The target is a protein from Rhodobacterales that contains a transcriptional coactivator p15 (PC4) C-terminal domain.

Target sequence: MIAAIPKNAREEIRVSVDDFQGHRLCNVRVWYREGEEFRPGKQGIALRLDLLPQLMTALQGAAKEGGEA

Starting nanobody (VHH): EVQLVESGGGLVQPGGSLRLSCVGSGRFYSLLYVGWYRQAPGQEPEFLARITIVDTTTYADSVKGRFTISRDLAKSTVYLQMDYLKPEDTAVYYCNAREIGSREDAWGQGTQVTVSS

Predicted starting complex, target first:
């Protein structure tokens, strides 16, 4: 797990990288509290790790939101 | 915890076809991959095919061109289409999967495939 970002009292957004059998994937997913543990939720995205730079660029654009350079 | 159930095995003549199903219960949407293995008596388990959460597929050389893996998310099912079956394909076929955040694979109970005249 790379990061866990609190979303609300019962949920958090987790960023993880899974490397298995020649595959490298990034998962960005809501995890929900069930009893004393968190479980992966239905809301999220998996992508090949080599696509991550393009997503980061787009997210940086979204974070700048309407500003003039 | 995801649970896996295989079906579709049986007796088939050489040159015939079978389609195996691996139905997942629980959080199917969070499986990093689902794969198929087979094991004949006295042999080590043999990897056959795998499909990932992003639909990338991998095949063992021994079955490439004859077996096809696919998935249907709406039905929480992974399929193994097996064509041009040979007596040496006789084995118990197992599906497995790994859920995100898990360190171990989950395995089904297996389904017997017998290729004989």
């Amino acid at each position: 797990m790379i990061a866990a970002i609190p979303k609300n009292a019962r949920e958090e957004i987790r960023v993880s990288v899974d490397d298995f059998q020649g595959h490298r994937l990034c998962n960005v997913r809501v995890w929900y509290r069930e009893g004393e543990e968190f479980r992966p939720g239905k809301q999220g995205i998996a992508l090949r790790l080599d696509l991550l730079p393009q997503l980061m660029t787009a997210l940086q654009g979204a974070a700048k939101e309407g500003g003039e350079a | 915890e995801v649970q896996l159930v295989e079906s579709g095995g049986g007796l088939v003549q050489p040159g015939g076809s079978l389609r195996l199903s691996c139905v997942g219960s629980g959080r199917f949407y969070s499986l990093l991959y689902v794969g198929w293995y087979r094991q004949a008596p006295g042999q080590e388990p043999e990897f056959l095919a795998r499909i990932t959460i992003v639909d990338t597929t991998t095949y063992a050389d021994s079955v490439k061109g004859r077996f096809t893996i696919s998935r249907d998310l709406a039905k929480s099912t992974v399929y193994l289409q097996m064509d041009y079956l040979k007596p040496e394909d006789t084995a118990v076929y197992y599906c497995n999967a790994r859920e995100i955040g898990s360190r171990e694979d989950a395995w089904g109970q297996g389904t017997q495939v017998t290729v004989s005249s």

The site lies mostly on the target's strands. From the binder's CDR1 loop, R27, Y29 and S30 meet the target stretch from R39 to K42, while L32 and Y33 rest on target F20. CDR2 covers target F20, Q21 and H23 and a nonpolar patch of L25, A46 and L47. CDR3 reaches target N27, W31 and P40.

Residues are numbered sequentially along each chain, not by an antibody scheme. All structures and binding effects here are computed rather than measured, and they may be mistaken.

## Trial 1: Y29->T

The substitution Y29->T in CDR1 makes predicted binding much weaker. The tyrosine hydrogen-bonds to the backbone of target P40 and lies against G41 and K42. Threonine keeps a hydroxyl but probably lacks the reach and broad surface for either job. The variant cannot be placed reliably on the target, so its own contacts are unknown.

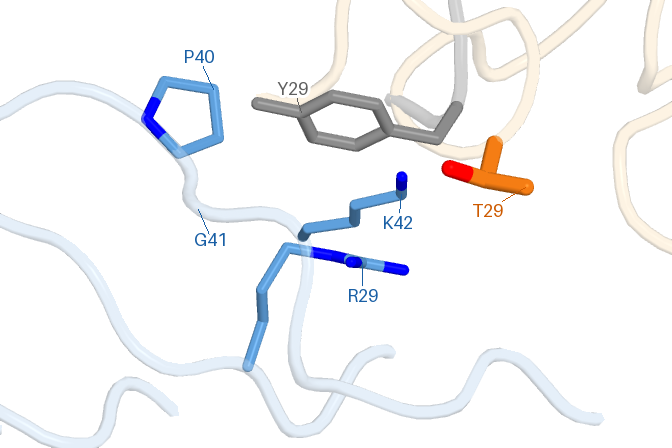
Y29->T laid onto the earlier pose, with the old side chain gray, the new one orange and target R29, P40, G41 and K42 blue. These views use one predicted model apiece and draw its polar contacts as dashes; the text goes by what most predictions agree on, which may be fewer bonds.

## Trial 2: T58->V

With T58->V in CDR2, predicted binding is essentially unchanged, and the starting design remains the running best. Threonine and the similarly sized valine both only graze target H23, so the hydroxyl seems to contribute little in this design.

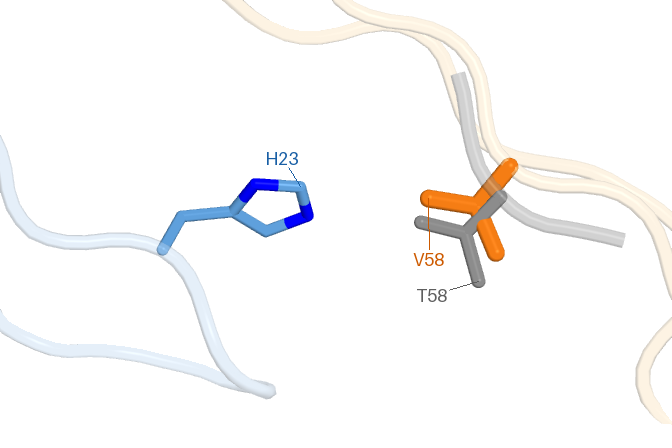
T58->V beside target H23.

## Trial 3: I53->L

I53->L in CDR2 is predicted to diminish binding. Isoleucine sits against target A46, whereas the leucine variant has no dependable bound structure. The two residues match in size and are both nonpolar, which suggests that where the side chain branches matters here.

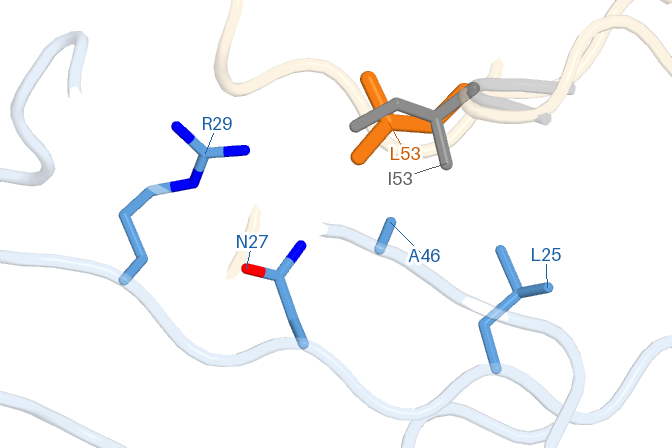
I53->L with target L25, N27, R29 and A46.

## Trial 4: I100->V

After I100->V in CDR3, the modelled interaction gets weaker. Isoleucine spans target N27, W31 and P40. Valine is one carbon smaller and may fill that space less well, although the variant's placement is too uncertain to show this.

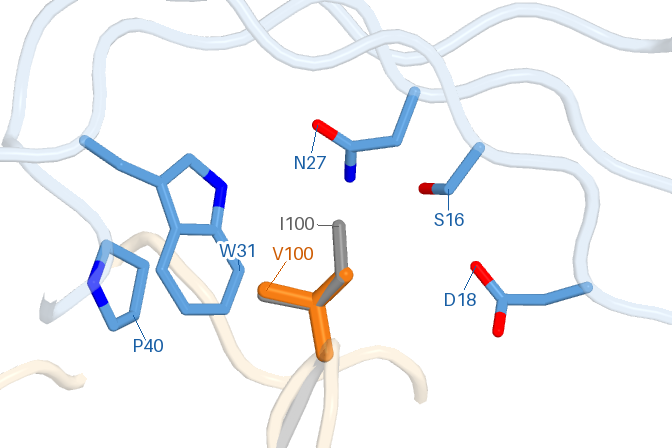
I100->V with target N27, W31 and P40.

## Trial 5: V54->L

V54->L in CDR2 gives weaker predicted binding. Valine nestles against the nonpolar target residues L25, A46 and L47. No trustworthy complex emerges for leucine, but since its chemistry suits the patch, its extra length or different shape is the likelier problem.

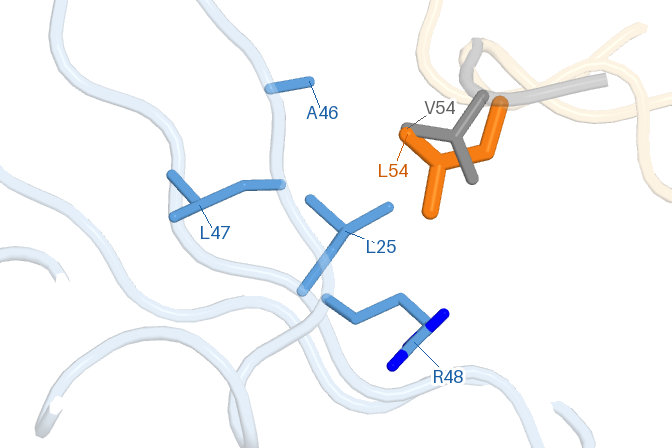
V54->L with target L25, A46, L47 and R48.

## Trial 6: I100->H

The CDR3 substitution I100->H is predicted to diminish binding sharply. It puts a flat, polar ring where isoleucine meets target N27 and the rings of W31 and P40, and the resulting binding mode is unclear. Together with the valine result, this suggests that the position needs both nonpolar character and enough bulk.

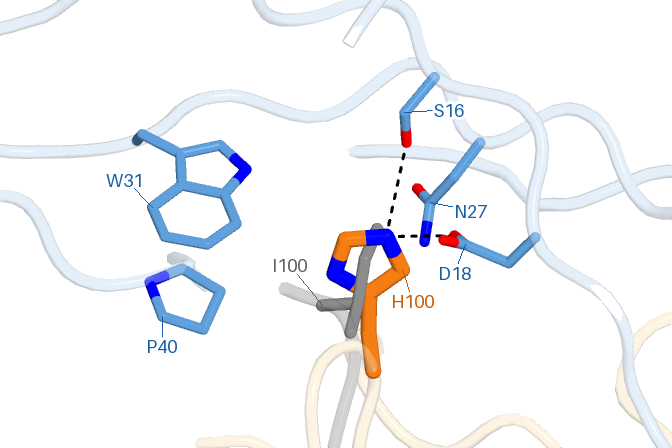
I100->H with target S16, D18, N27, W31 and P40.

## Trial 7: R50->L

With R50->L in CDR2, the modelled interaction gets much stronger, and this variant becomes the running best. Arginine lies against target Q21 and hydrogen-bonds to it, while leucine only brushes F20, Q21 and H23.

The explanation may lie with the neighbours. Binder T56 trades its packing against target H23 for a hydrogen bond, and binder T58 also gains one to H23. Removing the long, charged arginine plausibly lets CDR2 settle around the histidine. A residue can thus make a hydrogen bond of its own and still be worth replacing.

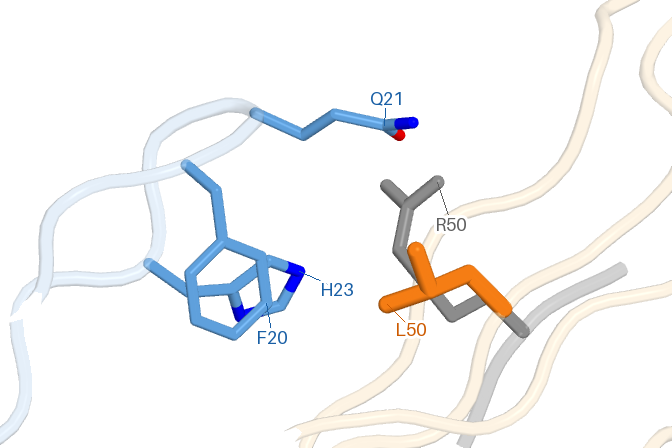
R50->L with target F20, Q21 and H23.

## Trial 8: R27->L, Y29->A and T56->D

Combining R27->L and Y29->A in CDR1 with T56->D in CDR2 makes predicted binding weaker. Binder position 27 moves from target R39 and P40 to G41 and K42. Alanine loses the tyrosine's packing and backbone hydrogen bond, aspartate gives up the bond to target H23, and binder I100 shifts from target W31 to R29. Trial 1 makes the missing tyrosine a suspect, but the three effects cannot be separated.

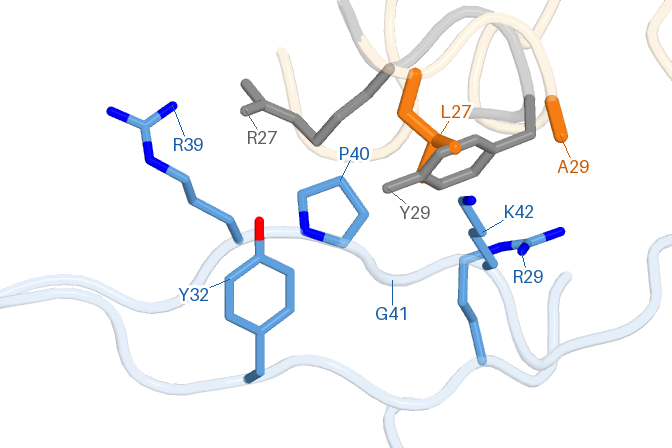
R27->L and Y29->A with target R29, R39, P40, G41 and K42.

## Trial 9: T52->V

T52->V in CDR2 is predicted to diminish binding. Valine touches target F20 and H23 just as threonine does, but binder T56 loses its hydrogen bond to H23. The hydroxyl at position 52 may help organize the polar groups around the histidine, which a methyl group cannot do.

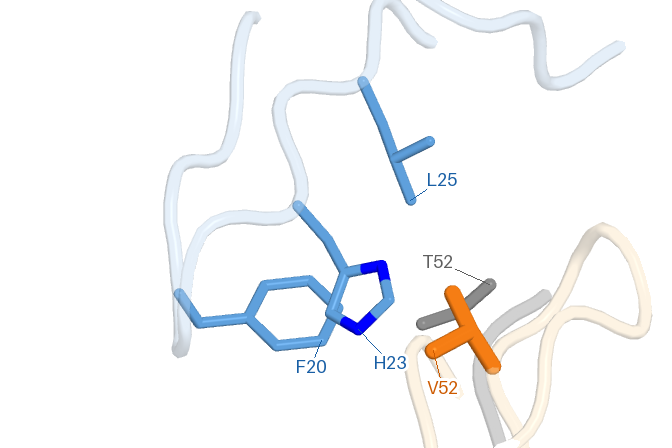
T52->V with target F20, H23 and L25.

## Trial 10: T58->Q

Predicted binding stays about level with T58->Q in CDR2, so the running best keeps its threonine. Glutamine preserves the hydrogen bond to target H23 and adds one to Q21, while binder L50 closes against H23. These added contacts bring no clear benefit.

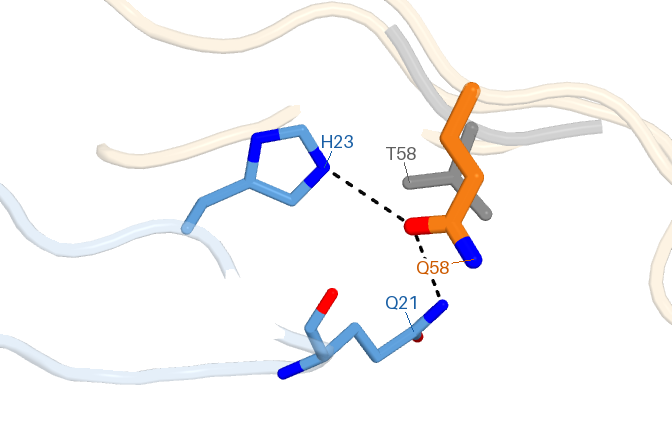
T58->Q with target Q21 and H23.

## Trial 11: T58->K

At the same position, T58->K makes the modelled interaction much weaker. The hydrogen bond to target H23 disappears and lysine merely skims Q21 and H23, though binder L50 gains contact with Q21. Threonine and glutamine are both neutral and both keep the bond, so its loss, the added positive charge, or both may be responsible.

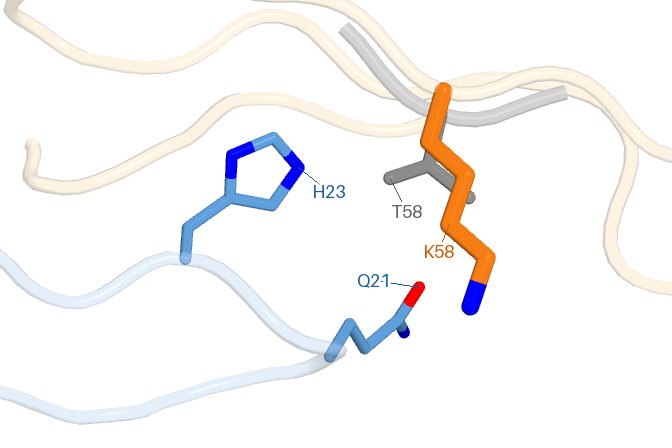
T58->K with target Q21 and H23.

## Trial 12: Y29->R

Y29->R in CDR1 is predicted to diminish binding greatly. The tyrosine's contacts with target P40, G41 and K42 vanish, and the new arginine only just reaches the target's own R29, a like charge. Binder R27 gains hydrogen bonds to target Y32 and the P40 backbone, but binder I100 loses target W31. The rearranged loop apparently cannot make up for the aromatic ring and its hydroxyl.

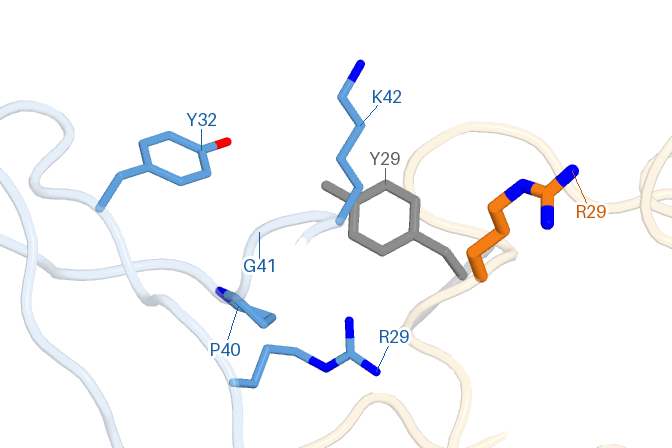
Binder Y29->R with target R29, Y32, P40, G41 and K42.

## Trial 13: R27->W

With R27->W in CDR1, predicted binding is weaker. Arginine rests on target R39 and P40 despite sharing a charge with R39, whereas tryptophan finds no lasting contact. Binder I100 gains packing on P40, but binder Y29 loses its hydrogen bond to that residue's backbone. The arginine may do more by holding CDR1 in place than it costs in repulsion.

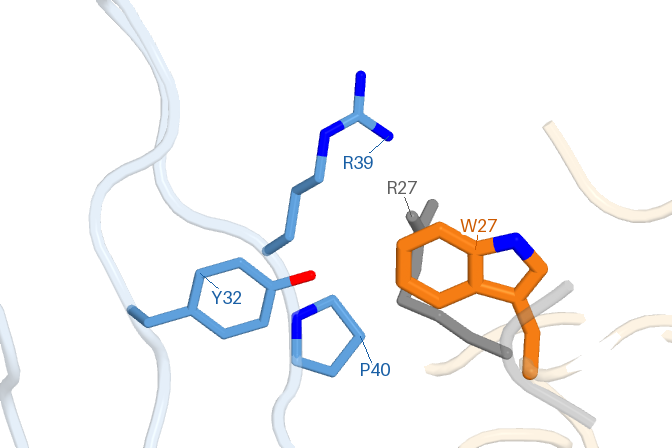
R27->W with target Y32, R39 and P40.

## Trial 14: I53->M

I53->M in CDR2 is predicted to boost binding, and it joins R50->L in the running best. Methionine keeps the contact with target A46 and extends to N27, while binder I100 gains packing on target P40. Its flexible, unbranched chain probably follows a surface that isoleucine only partly covers and leucine fits poorly.

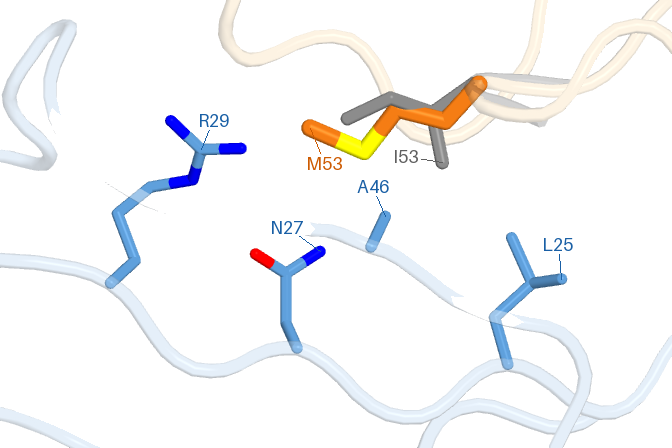
I53->M with target L25, N27, R29 and A46.

## Trial 15: T56->D, T58->Q and D105->E

When T56->D and T58->Q in CDR2 come together with D105->E in CDR3, the modelled interaction gets stronger, and all three enter the running best. Binder Q58 lies against target H23 and hydrogen-bonds to both H23 and Q21. Binder D56 gives up threonine's bond to H23 and only grazes H23 and R48, while position 105 has no stable target contact before or after. In the binder's framework, Y37 gains a hydrogen bond to target Q21 as F47 loses contact with it.

No single substitution can take the credit. T58->Q alone makes little difference in trial 10, and attraction between D56 and the positive target R48 is only a possibility.

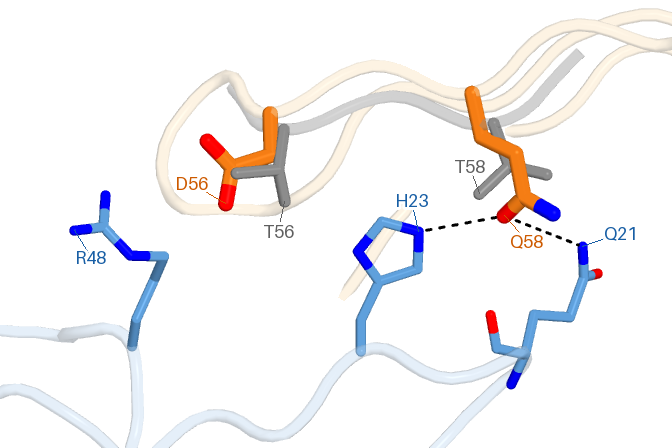
T58->Q and T56->D with target Q21, H23 and R48.

## Trial 16: R27->Q, L32->H and T52->Y

R27->Q and L32->H in CDR1, together with T52->Y in CDR2, make predicted binding much weaker. Beforehand, binder R27 meets target R39 and P40, binder L32 meets D18 and F20, and binder T52 meets F20 and H23. A polar histidine and a bulky tyrosine could both disturb the fit around F20, but with three changes and no reliable structure, the cause remains open.

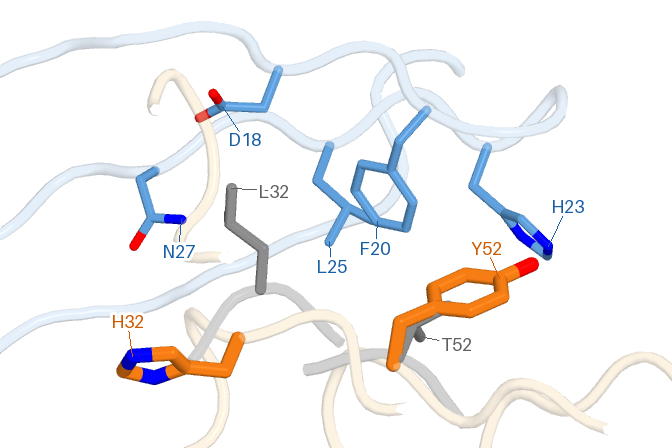
T52->Y and L32->H laid onto the earlier pose, with target D18, F20, H23, L25 and N27.

## The final design

The overall best comes from trial 15 and carries R50->L, I53->M, T56->D, T58->Q and D105->E. Its predicted binding is much stronger than that of the starting design. The interface is modelled with confidence and includes a salt bridge between binder R98 and target D18.

Final sequence: EVQLVESGGGLVQPGGSLRLSCVGSGRFYSLLYVGWYRQAPGQEPEFLALITMVDDTQYADSVKGRFTISRDLAKSTVYLQMDYLKPEDTAVYYCNAREIGSREEAWGQGTQVTVSS

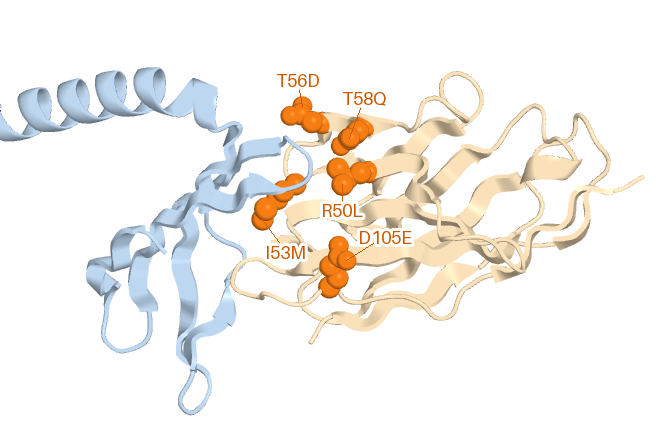
The whole final complex, with the target pale blue, the binder pale orange and the side chains that differ from the start as orange spheres.

## What this target wants

Around target P40, the predictions favor keeping three binder residues: tyrosine at 29 for its ring and its hydrogen bond to the target backbone, arginine at 27 despite the nearby like charge, and isoleucine at 100 against target W31. Near target A46, they favor nonpolar side chains of particular shapes, with flexible methionine at binder position 53 and compact valine at 54.

Around target F20, Q21 and H23, they favor leucine over arginine at binder position 50, the clearest gain from one substitution. They also favor threonine at 52 and a neutral hydrogen-bonding residue at 58. Binder L32 and Y33 cover target F20 in the final model, though neither is tested alone.

The predictions argue against small or charged replacements for binder Y29, tryptophan at 27, lysine at 58, and a smaller or polar residue at 100. Even conservative changes need care, since valine at 52 and leucine at 53 or 54 each weaken the modelled interaction.